Target, a transglutaminase superfamily protein from Kribbella sp. VKM Ac-2568: MSVTETSAPADIETTLREKILAMPSSTLDEYRERLETKGWSPDTMHRDFRAQCPVDAAPSHGQCGVSSFWLIEKLQVDHGLEAAYCYGDVLSAEDRSPIVARHCWVEVGGADDPDRVIVDVTWDQVRGLNRASVLREPHADLMTHESIDYAARIRLSRDELSTDPSFWDRFILLKEALREDVSDLST

Starting design, a 63-residue minibinder: MEELEKYLKKLSDDELKEFFEDHLDYVVEETGEDVSSTKKKNPEAYEIFLLIMRLMKERGIYF

The site centred on target strands carrying Tyr85, Tyr87 and Ile154, a patch covered by binder Phe20, Leu24, Phe49 and Phe63. Around it, binder Glu21, Asp25 and Asp34 met target arginines, while binder Lys17 and Lys57 paired with target Asp48 and Asp164. All structures and rankings here were computed, and none was checked by experiment.

## Mutant 1

Glu18Gln, Glu21Ala and Phe63Ala together ranked far lower than the start, with no reliable binding pose. Binder Glu21 had hydrogen-bonded to target Tyr87 and paired with Arg102 and Arg153, while binder Phe63 had covered the central patch. The alanines probably mattered more than replacing Glu18, which had no stable contact, but the effects were not separated.

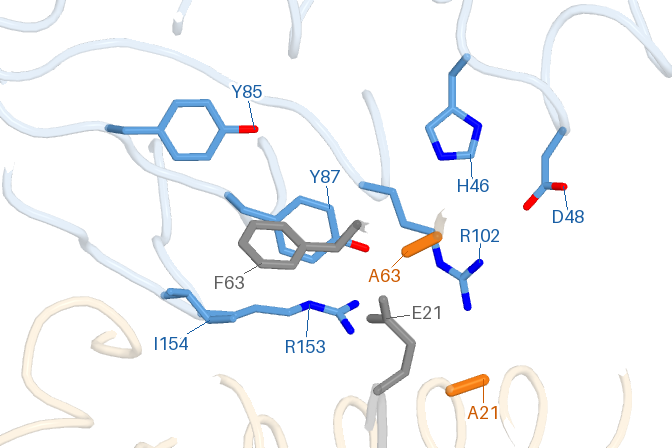
Phe63Ala and Glu21Ala near target Tyr85, Tyr87 and Arg153, with old side chains gray, new ones orange and target residues blue. Dashes in these pictures mark polar contacts in a single prediction; the discussion ignores those that don't recur across predictions.

## Mutant 2

Phe63Leu alone ranked lower than the start. Leucine kept target Tyr87 and gained a backbone hydrogen bond to His46, but lost Tyr85 and Ile154, suggesting that it covered too little of the patch in this design.

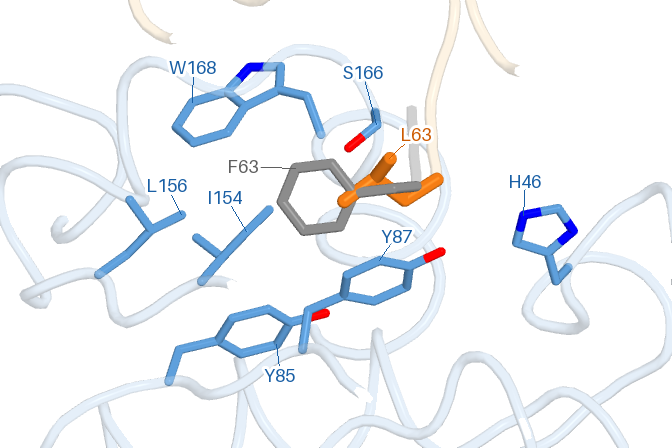
Phe63Leu beside target His46, Tyr85, Tyr87 and Ile154.

## Mutant 3

Tyr62Asn left the ranking about level. Asparagine gave up packing against target Phe167, Trp168 and Arg170, yet still hydrogen-bonded to Arg170 and added a backbone bond to His46. Polar contacts may have compensated for the missing ring.

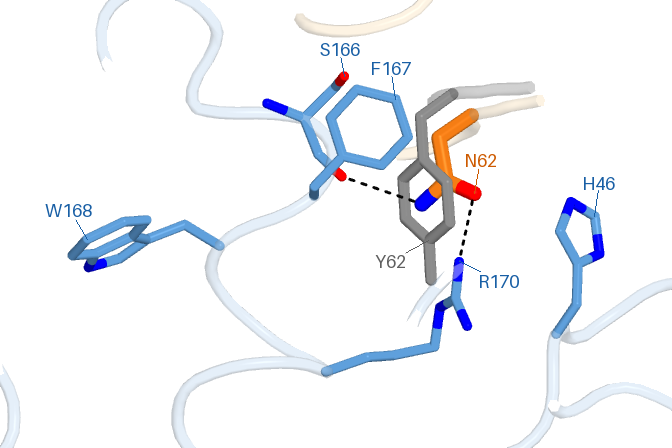
Tyr62Asn among target His46, Phe167, Trp168 and Arg170.

## Mutant 4

With Glu18Tyr, the design ranked about the same as the start. Neither side chain engaged the target consistently, and the loss of packing between binder Phe63 and target Tyr85 carried no evident cost.

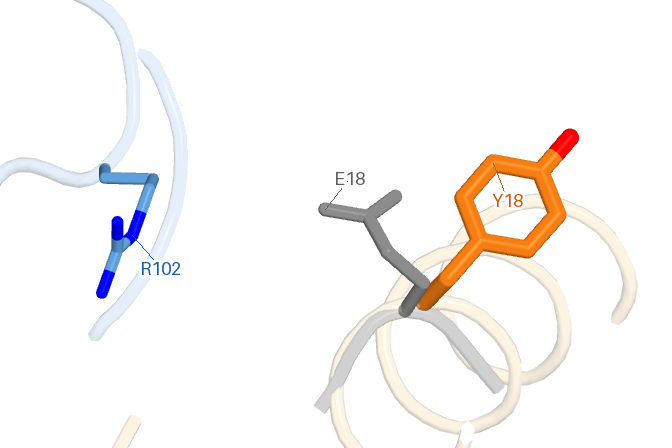
Glu18Tyr with target Arg102.

## Mutant 5

Phe63Tyr ranked alongside the start, which remained the best design so far. The ring kept target Tyr87 and Ile154 and exchanged Tyr85 for Phe167, while its backbone bonded to His46. Aromatic coverage apparently sufficed, although binder Asp34 lost its salt bridge to target Arg155.

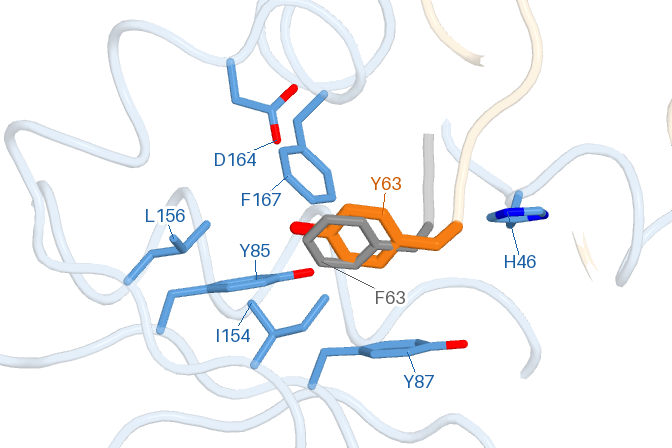
Phe63Tyr near target His46, Tyr87, Ile154 and Phe167.

## Mutant 6

Lys17Arg with Phe49Trp ranked higher, and both were carried forward. Arginine kept the salt bridge to target Asp48 and lay against Arg102 despite their shared charge, as flat guanidinium groups can. Tryptophan retained the contact with target Ile154.

Elsewhere, binder Phe20 reached target Tyr87, and backbone hydrogen bonds appeared from binder Glu21 and Gly60 to target Arg153 and Arg47, respectively. A closer overall fit may have outweighed lost contacts with target Arg155 and Tyr85, though neither substitution could be credited alone.

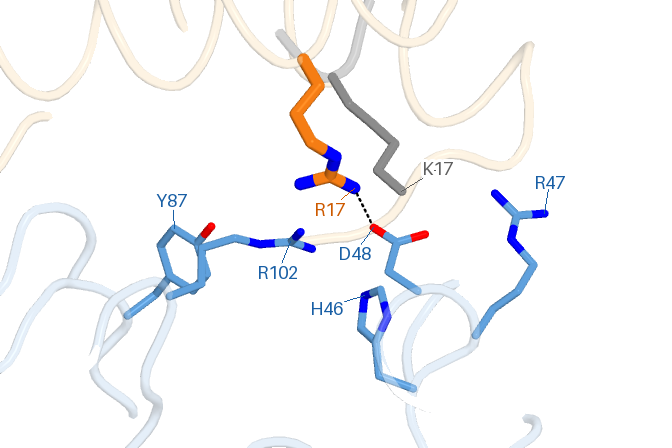
Lys17Arg among target Arg47, Asp48 and Arg102.

## Mutant 7

The pair Ile61Leu and Tyr62Met ranked lower than mutant 6, now the best design so far. Position 61 still grazed target Arg47, and methionine matched the tyrosine's contacts in that design with target His46 and Ser166, so local contacts offered no explanation. Farther away, binder Arg17 lost its packing against target Arg102, and binder Glu21 its backbone bond to target Arg153.

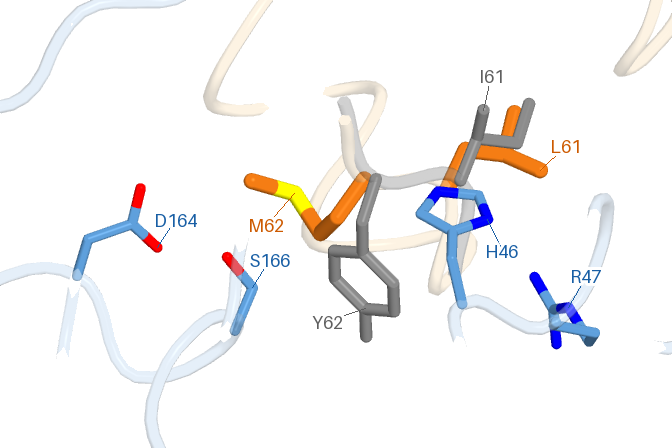
Tyr62Met and Ile61Leu near target His46, Arg47 and Ser166.

## Mutant 8

Leu24Ile ranked far lower than the best design so far. Both isomers touched target Tyr87, Arg153 and Ile154, and only binder Glu21's backbone bond to target Arg153 disappeared. Branching nearer the backbone may have disturbed the helix or its fit, but the contacts hardly explained so large a drop.

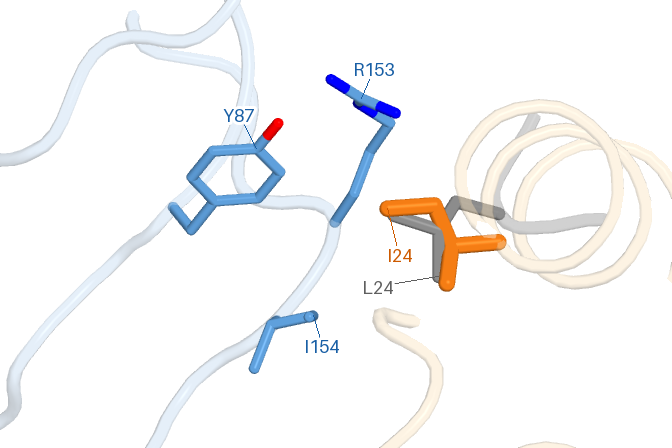
Leu24Ile against target Tyr87, Arg153 and Ile154.

## Mutant 9

Combining Leu24Lys, Asp25Phe and Ser36Thr gave a far lower rank, and the binder could not be placed with confidence. Lysine put a charge at a hydrophobic contact, phenylalanine removed a salt bridge to target Arg153, and threonine replaced a serine bonded to the backbone of target Arg155. Any of these could have contributed.

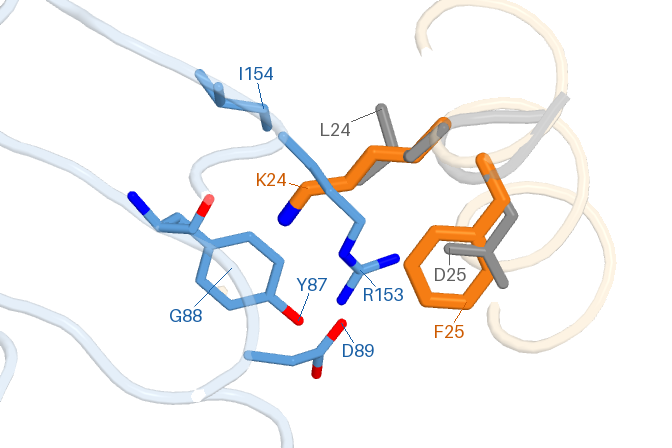
Leu24Lys and Asp25Phe laid onto the earlier design's pose, near target Tyr87, Asp89 and Arg153.

## Mutant 10

Glu21Asp, Asp25Pro and Met53Asn ranked far lower as a set, leaving the pose uncertain. Both original acids had paired with target Arg153, whereas binder Met53 had only brushed target Asp164. Shortening one acid and replacing the other with helix-breaking proline plausibly undid that pairing.

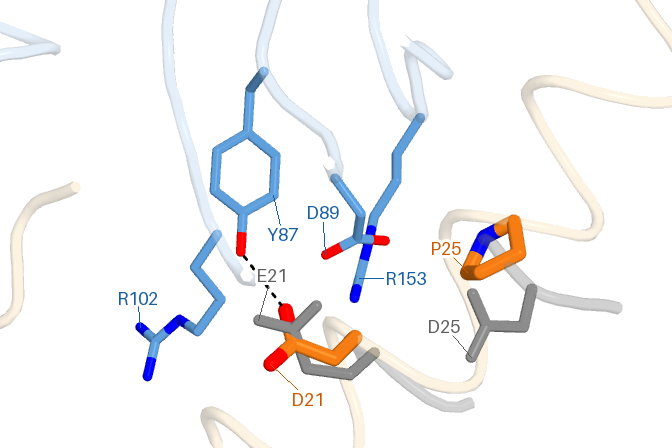
Glu21Asp and Asp25Pro with target Tyr87, Arg102 and Arg153.

## Mutant 11

The mutant carrying Glu21Tyr, Val35Thr and Phe63Leu ranked far lower and yielded no dependable pose. It removed an acid facing target Arg153, altered a residue whose backbone had bonded to that arginine, and took a ring off target Tyr87, Ile154 and Phe167. Their shares of the loss remained unresolved.

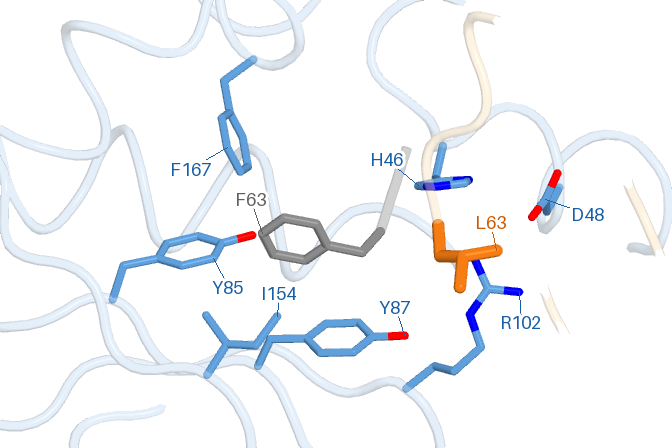
Phe63Leu laid onto the earlier design's pose, near target Tyr87, Ile154 and Phe167.

## Mutant 12

Arg17Met plus Phe63Leu ranked far lower than mutant 6. Methionine lost the salt bridge to target Asp48 and scarcely reached Arg102. Leucine kept target Tyr87 and gained a backbone bond to Arg170, but left Ile154 and Phe167. Losing charge pairing and packing together probably accounted for the fall.

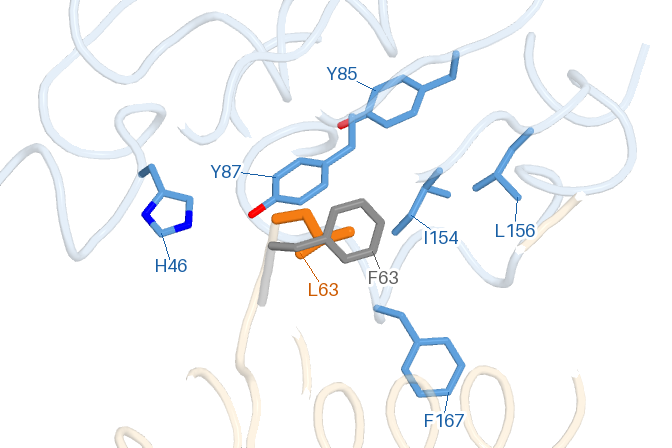
Phe63Leu beside target Tyr87, Ile154 and Phe167.

## Mutant 13

Tyr62Asp ranked higher and was added to the best design so far. Aspartate kept the backbone bond to target His46 and the contact with Ser166, while adding another hydrogen bond to His46, packing against Phe167 and a salt bridge to Arg170. Binder Arg17 also bonded to target His46. Since uncharged asparagine had made little difference, albeit in the starting design, the negative charge was the likely advantage.

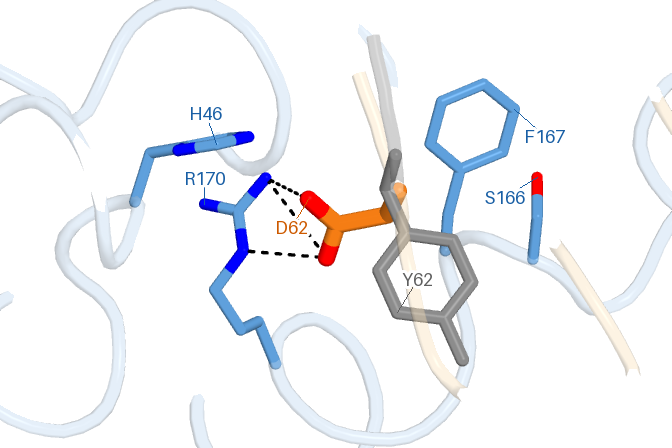
Tyr62Asp among target His46, Ser166, Phe167 and Arg170.

## Mutant 14

Together, Tyr26Lys, Glu33Pro and Ile61Thr ranked higher than mutant 13, and all three were kept. Where binder Glu33 had made no lasting contact, proline lay along the target strand from Ala152 to Arg155. Both it and binder Val35 formed backbone-to-backbone hydrogen bonds with target Arg155.

Threonine rested against target Arg47, which isoleucine had only skimmed, and position 26 stayed out of contact. Proline may have stiffened the loop in a shape suited to the strand, but its effect was not isolated.

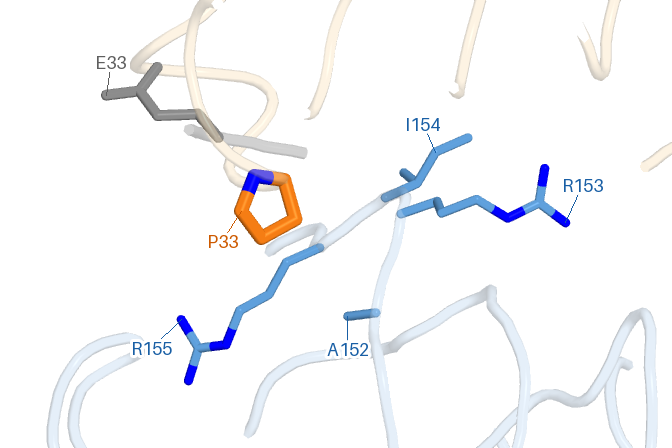
Glu33Pro along target Ala152 to Arg155, with the old binder laid onto the new pose.

## Mutant 15

Against mutant 14, the combination of Arg17Glu, Lys57Tyr and Asp62Tyr ranked far lower. Glutamate paired with target Arg102 but faced the like charge of Asp48 and lost hydrogen bonds to His46 and Tyr87. Binder Tyr57 reduced a salt bridge with target Asp169 to a hydrogen bond, and binder Tyr62 gave up the bridge to target Arg170. Poorer charge matching seemed the likely cause.

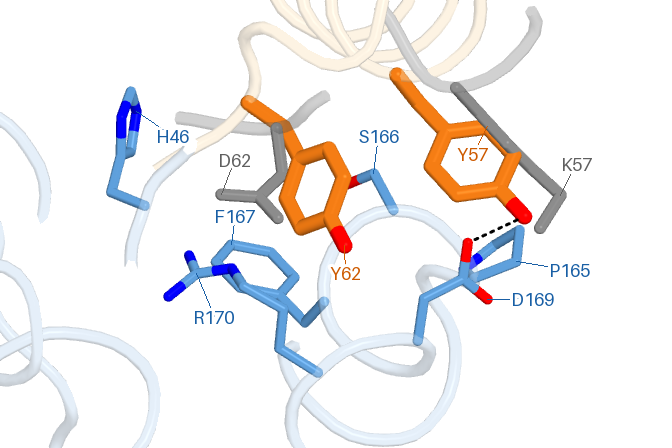
Asp62Tyr and Lys57Tyr near target His46, Ser166, Asp169 and Arg170.

## Mutant 16

Phe63Leu ranked about level with the best design so far and was not retained. Here phenylalanine had touched target Tyr85 and Tyr87, and leucine touched Tyr87 and Ile154. Exchanging a partner, instead of simply losing coverage as in mutant 2, may explain the tolerance.

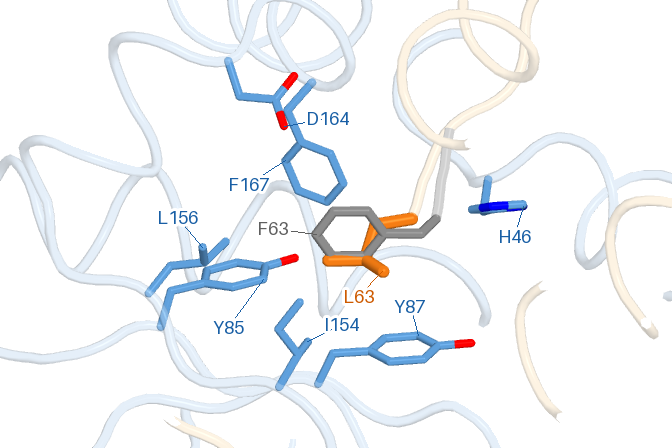
Phe63Leu with target Tyr85, Tyr87 and Ile154.

## Mutant 17

Asp62Leu with Phe63Leu ranked lower than the best design so far. Binder Leu62 packed against target Phe167 and Trp168 but lost the bonds to His46 and the salt bridge to Arg170, which both leucines now engaged through backbone hydrogen bonds. Because Phe63Leu alone had been neutral here, the decline pointed to the missing aspartate.

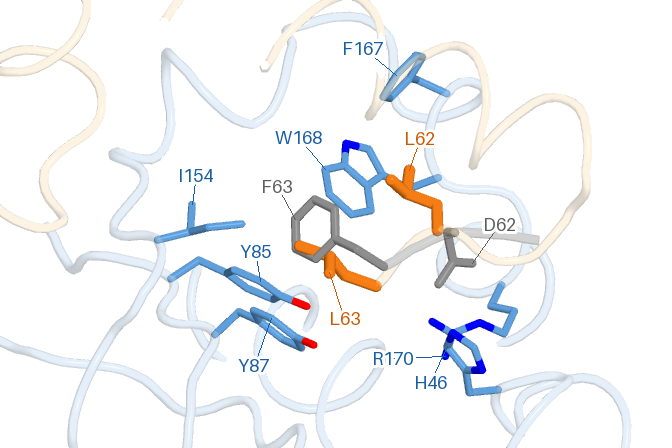
Phe63Leu and Asp62Leu near target His46, Tyr87, Phe167 and Arg170.

## The resulting design

Mutant 14 was best overall and ranked far higher than the start, with a confidently predicted interface. It carried Lys17Arg, Tyr26Lys, Glu33Pro, Phe49Trp, Ile61Thr and Tyr62Asp.

Final sequence: MEELEKYLKKLSDDELREFFEDHLDKVVEETGPDVSSTKKKNPEAYEIWLLIMRLMKERGTDF

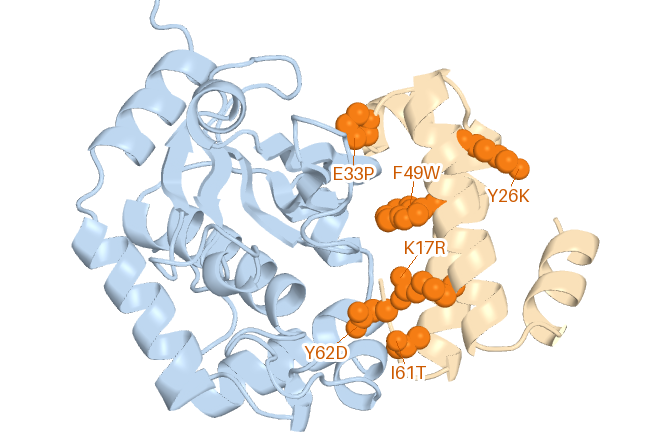
The final complex, with the target pale blue, the binder pale orange and side chains that differ from the start as orange spheres.

## What the predictions favored

The predictions favored hydrophobic cover for the patch around target Tyr87 and Ile154, supplied by binder Phe20, Leu24, Trp49 and Phe63. Shape mattered at position 24, where even isoleucine was costly. An aromatic ring was the safer choice at 63, with leucine tolerated only in the final background. Beside this core, the binder backbone at Pro33 and Val35 paired with the target strand at Arg155.

Around the rim, the preferred binder matched the target's charges: acids at 21 and 25 for target Arg153, arginine at 17 for target Asp48, lysine at 57 for target Asp169, and aspartate at 62 for target Arg170 and neighboring His46. Of these, only Asp62 was supported by a single substitution. Combinations that removed or reversed these charges, put lysine at 24 or placed proline within the contacting helix ranked lower, and the predictions argued for avoiding them.